User: The target is a terminase from Spongiibacteraceae, and the binder is a 72-residue minibinder.

Target sequence: MTPAERHRQRMAAKVEAEKNADPANSQNHTAYERQLVLLAEHKRMLKGIQSIEKKIELKKQLIPEYQSYLKGILEADKGGADEVVTTLLLWCIDAGEYYAALSLASYCLRHKLPTPDAHQRTMGTVIAEEFADYSLKGVDEITLDMLEEVRSLTAEQDMPDQVRAKLHKAIGYLLRDTNKPAALEELKRALELNTAAGVKKDIEKLEREIKAAASQ

Starting binder: MDKTTKISIAIIEAWGDGDKDAAFFYLELKQAQGSDPEEIAEIKREYLERRRRSGDLDEEELEALEEFLEEL

Backbone model:
């Protein structure tokens, strides 16, 4: 996509979002409808692929085509129902585009937008669980700042206790080397939420390390 | 437009440009919202100094960035 095409797309998305906020113009926005057609085409391309690894590579190539639209929606900040925004949030998480995912998550949670398939998991649960799971698997691109943002964004979201425990565990593990008291607090919270969180020995180790540091 | 929305937009823009240093900075700035104003100002100052040393922005672009950051 050329820079000129990207600019035009962003401007159209901004205008569309402003029309969605106007009661007289709700429901009938051509820029959103064009983006839905694009999204449908991309979903068909993804369905034709069985390999998860190849789906991720394709998503990485497709996500940038939405950048101008997404920026325009965020700039307008109108909160209208938008399957493109909510789908792209999920694609960004799947594809490791974590900065974009966090910005879209902020918008979706602030405006209480449902996941594209709200039947399965709520938006807060998906965001918290996916980021925590990737961090616990050792994905270095997920930083402490990112997990703290996820915690902040989902603080008032209802989710299964075991999901919230995973988020606290992931944060605690990233804090272990730089802020042991804070890490201990996070791991204790994870254990309170889920006795099977697998953090008891980590807690004991941290307690010993904190005590040893205080004796030096 | 509130500061949280402006910062989220800045993150998307930095991400689209492939500028991970800027994306990290805006995330850090977002996390610092509501803190001591002097802490926020220091985060901004350090970032501006990094961009000045890198040479990626000319003087007009640095001024525009500084003005934008004052809104945050």

What does the site look like?

Model: It is mostly helical, mixing hydrophobic target residues such as L74, Y99, A100 and M146 with charged ones such as K71, D145 and E149. The binder meets it with two helices. On the first, W15 lies against target I63, Q67 and A100 and hydrogen-bonds to E97 in a loop. On the second, K30 forms a salt bridge with target E149. All structures and effects on binding described here come from computation, not from experiment.

User: With the starting design as the baseline, what does the binder edit I11Y do?

Model: I11, on the first helix, rests against target Y99. The variant is predicted to bind far worse, so the baseline stands. No reliable pose emerges, leaving no contacts to interpret, though the tyrosine ring may be too bulky for this spot.

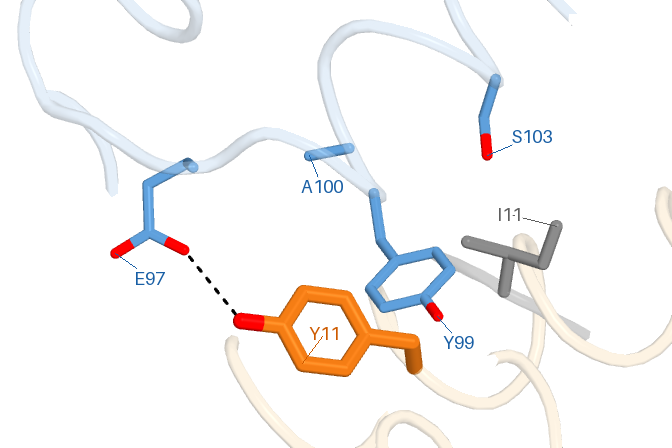
I11Y, with the old side chain in gray, the new one in orange, and target E97, Y99, A100 and S103 in blue. Dashes in these pictures mark polar contacts in a single prediction; only those that persist from model to model count as bonds in the text.

User: What about I9V?

Model: I9, also on the first helix, touches target L74 and E75. This variant ranks better and becomes the baseline. Valine keeps both contacts with one carbon fewer, while binder M1 loses touch with E75. The smaller branched side chain may fit more comfortably, but the contacts alone do not explain the gain.

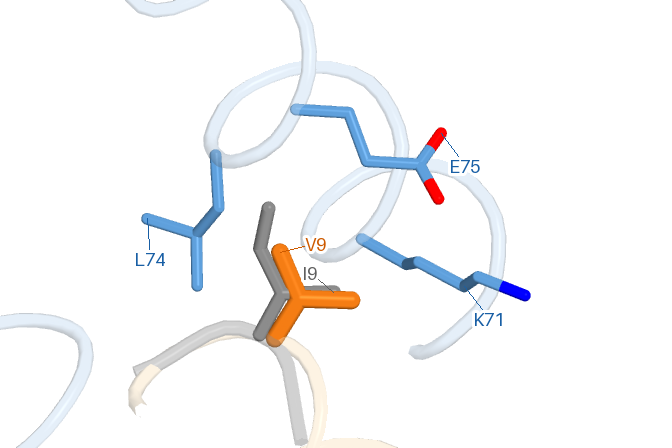
I9V beside target K71, L74 and E75.

User: How does L27Y fare?

Model: From the second helix, L27 nestles among target Y99, L102, D145, M146 and E149. The edit is predicted to destabilize the complex, so leucine stays. Tyrosine adds a hydrogen bond to the M146 backbone but gives up packing with D145 and E149, and binder S8 and K30 lose their hydrogen bonds to target S103 and S106. The ring probably fits less well and shifts its neighbors.

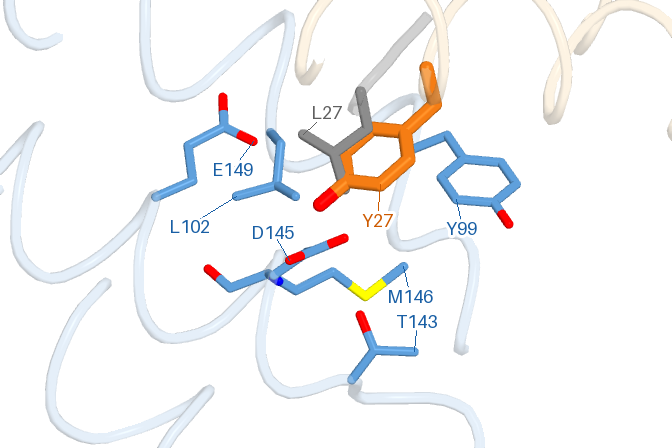
L27Y among target Y99, L102, T143, D145, M146 and E149.

User: And V9W?

Model: The baseline's V9 sits against target L74 and E75. With tryptophan there, the design ranks far worse, and valine is kept. The variant cannot be placed on the target with confidence. Since valine also outranks isoleucine, room at this position is probably limited.

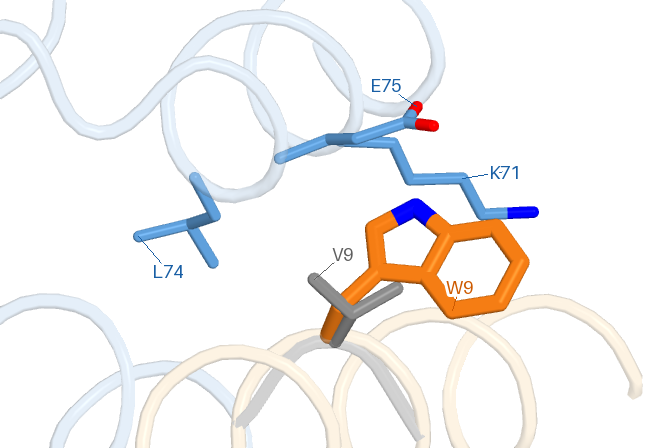
V9W near target K71, L74 and E75.

User: What happens with I12L?

Model: I12, on the first helix, contacts target K71, L74, A100 and S103. The variant is predicted to bind far more tightly and takes over as the baseline. Leucine retains K71 and A100 but trades L74 and S103 for L70. Elsewhere, binder M1 regains target E75, and binder Q31 picks up E148. Leucine branches farther from the backbone than isoleucine, which likely lets it reach the hydrophobic surface at L70.

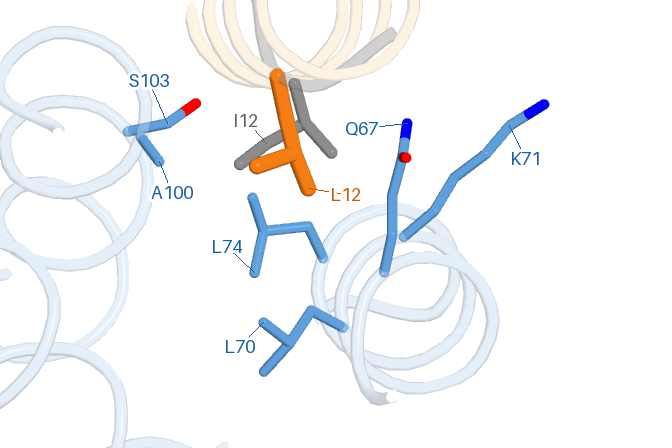
I12L with target Q67, L70, K71, L74, A100 and S103.

User: What is the effect of F24K?

Model: F24, on the second helix, only grazes target Y99 and D145. Predicted binding is essentially unchanged, and the edit is not carried forward. Lysine just brushes Y99 and forms no salt bridge with D145, suggesting that neither side chain contributes much here.

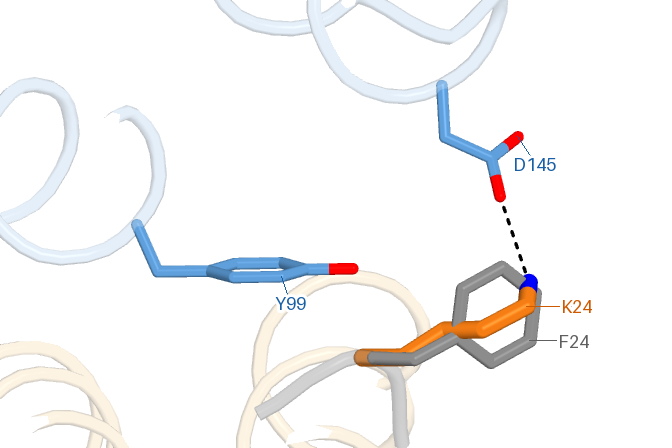
F24K near target Y99 and D145.

User: How about Q31K?

Model: Q31, on the second helix, lies against target E148 and E149 and hydrogen-bonds to the latter. The variant is predicted to bind more weakly, so glutamine remains. Lysine makes salt bridges with target D145 and E148 but loses the packing and the hydrogen bond. Charge pairs near solvent often yield little, and these may not repay what is lost.

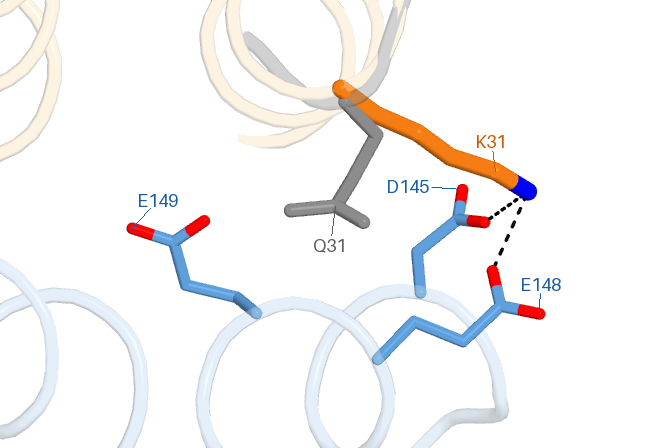
Q31K facing target D145, E148 and E149.

User: And Q31M, at the same position?

Model: This replaces the same glutamine, with its packing against target E148 and E149 and its hydrogen bond to E149. It too ranks worse than the baseline and is dropped. Methionine preserves the packing but not the bond, although binder K30 regains its bond to target S106. Taken together, the two variants suggest that this position benefits from packing and hydrogen bonding at once.

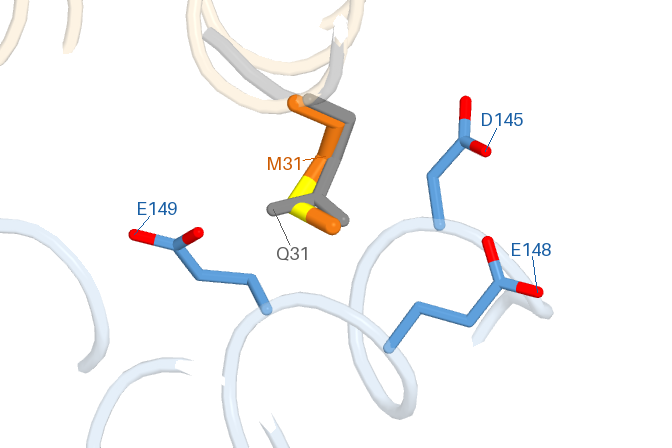
Q31M alongside target D145, E148 and E149.

User: What does L27M do?

Model: L27 still touches target Y99, L102, D145, M146 and E149. Methionine is predicted to destabilize the complex greatly, leaving the baseline as it is. It holds on to Y99, L102 and E149 but loses D145 and M146. Binder K30 gains a hydrogen bond to target S106, and binder M1 leaves E75. Leucine's compact fork seems to fill this hollow better than either a flexible chain or a ring.

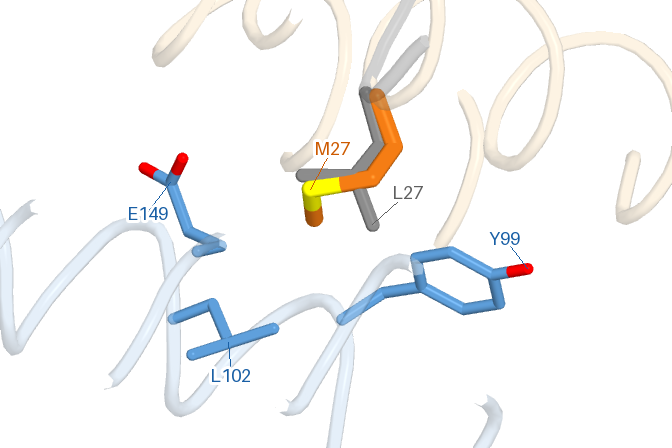
L27M with target Y99, L102 and E149, the old binder superimposed on the new pose.

User: How does E28I compare?

Model: E28, on the second helix, makes only glancing contact with target D145. The variant ranks about level with the baseline, which keeps its glutamate. Isoleucine settles against D145, while binder Q31 leaves target E148 and E149 to touch D145 and hydrogen-bond to its backbone. The gains and losses plausibly cancel.

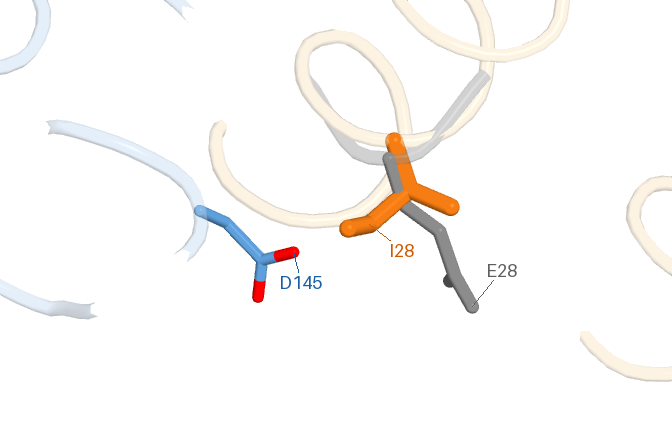
E28I next to target D145.

User: What about A23G?

Model: A23, on the second helix, sets its methyl group against target Y99. Without that methyl, the design is predicted to bind much more weakly, so alanine stays. Glycine hardly reaches Y99. Meanwhile binder L12 gains target L74, and binder V9 loses a contact with K71. The likely costs are lost packing on the ring and glycine's tendency to loosen a helix.

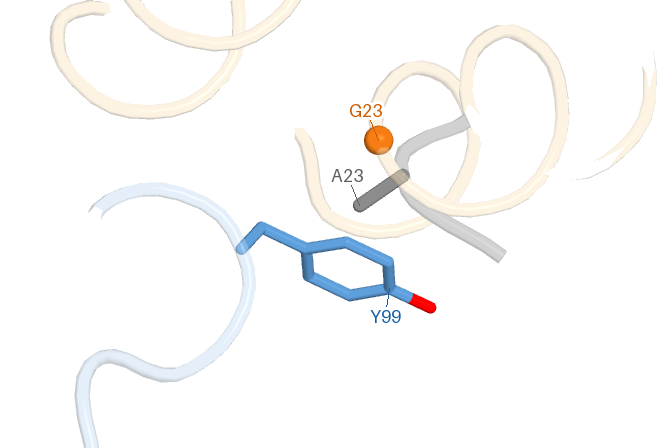
A23G opposite target Y99.

User: What happens with S8D?

Model: S8, on the first helix, is linked to target S103 by a backbone hydrogen bond. The edit is predicted to stabilize the complex and joins I9V+I12L in the baseline. Aspartate keeps that link and adds a hydrogen bond to target S106 and a salt bridge with target R110. Binder K30 also bonds to S106 again, while binder M1 loses E75. The new polar contacts appear to outweigh any repulsion from the target's nearby E149.

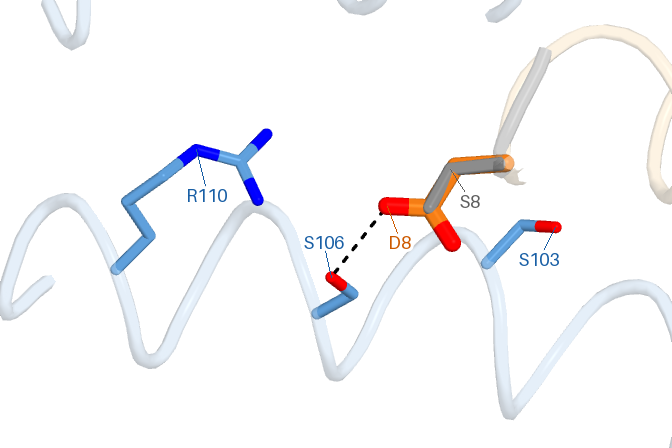
S8D with target S103, S106 and R110.

User: And L12T?

Model: L12 is lodged against target L70, K71 and A100. The threonine variant ranks far worse and is set aside. It loses all of those contacts, instead touching target L74 and hydrogen-bonding to S103. Binder W15 also loses its packing with target Y99, while binder T5 comes to rest on D77. Threonine is probably too short and polar here, and like isoleucine it misses L70.

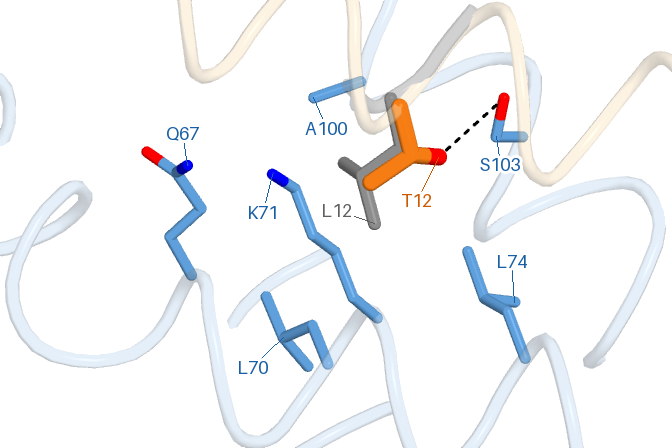
L12T among target Q67, L70, K71, L74, A100 and S103.

User: How does A23Y fare?

Model: In the baseline, A23 leans on target Y99. This variant is predicted to bind far worse, and alanine is retained. Tyrosine still touches Y99, and binder D8 and F24 even gain packing with target S103 and Y99, respectively, so the contacts do not explain the drop. Given the glycine result, the space may suit a methyl group and accept a ring only with strain.

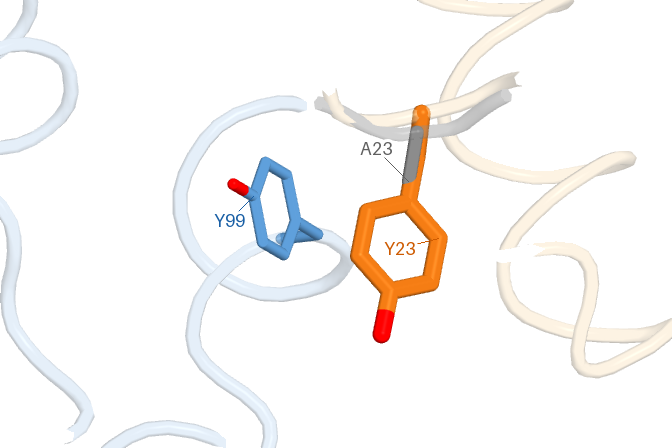
A23Y beside target Y99.

User: What does I11Y do on the current baseline?

Model: I11 still rests on target Y99, now in a binder carrying S8D+I9V+I12L. Once again the variant ranks far worse and is not adopted. Its pose is again too uncertain to read. The same result in both backgrounds points to a local problem, perhaps crowding against Y99.

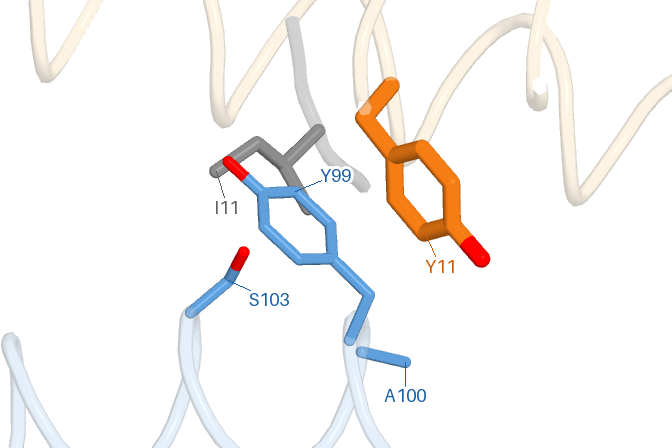
I11Y near target Y99, A100 and S103.

User: Which design is best overall?

Model: The one with S8D+I9V+I12L. It is predicted to bind far better than the start, and its interface is modelled with confidence.

Its sequence: MDKTTKIDVAILEAWGDGDKDAAFFYLELKQAQGSDPEEIAEIKREYLERRRRSGDLDEEELEALEEFLEEL

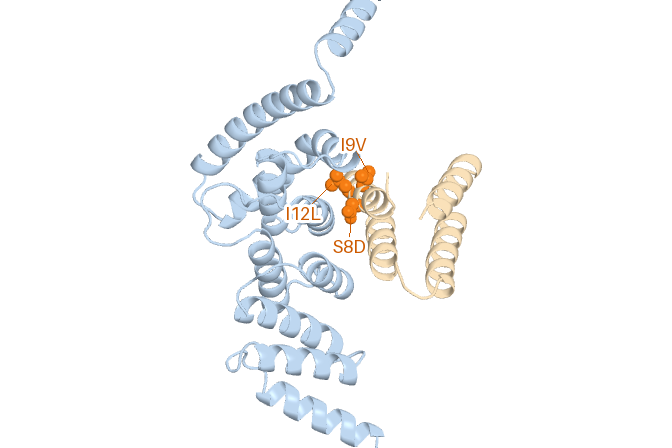
The whole final complex, with the target in pale blue, the binder in pale orange, and side chains that differ from the start as orange spheres.

User: What does this target want from a binder?

Model: The predictions favor closely sized hydrophobic side chains flanked by polar contacts. On the binder's first helix, that means leucine at 12 to reach target L70, a small valine at 9 beside L74, and isoleucine at 11 against Y99. On the second, it means alanine at 23 against the same ring and leucine at 27 between target Y99, L102 and M146.

Around this core, they favor aspartate at binder position 8, pairing with target S106 and R110, and glutamine at 31, which both packs and hydrogen-bonds at target E149. Binder W15 makes broad contact, and binder E13 and K30 form salt bridges with target K71 and E149, but no variant tests these positions. The edits at binder positions 24 and 28 make little difference.

The predictions argue against large aromatic rings at binder positions 9, 11, 23 and 27, and against glycine at 23, threonine at 12, methionine at 27 or 31, and lysine at 31. Polar contacts appear to help when they add to the existing fit, and not when they come at the cost of packing.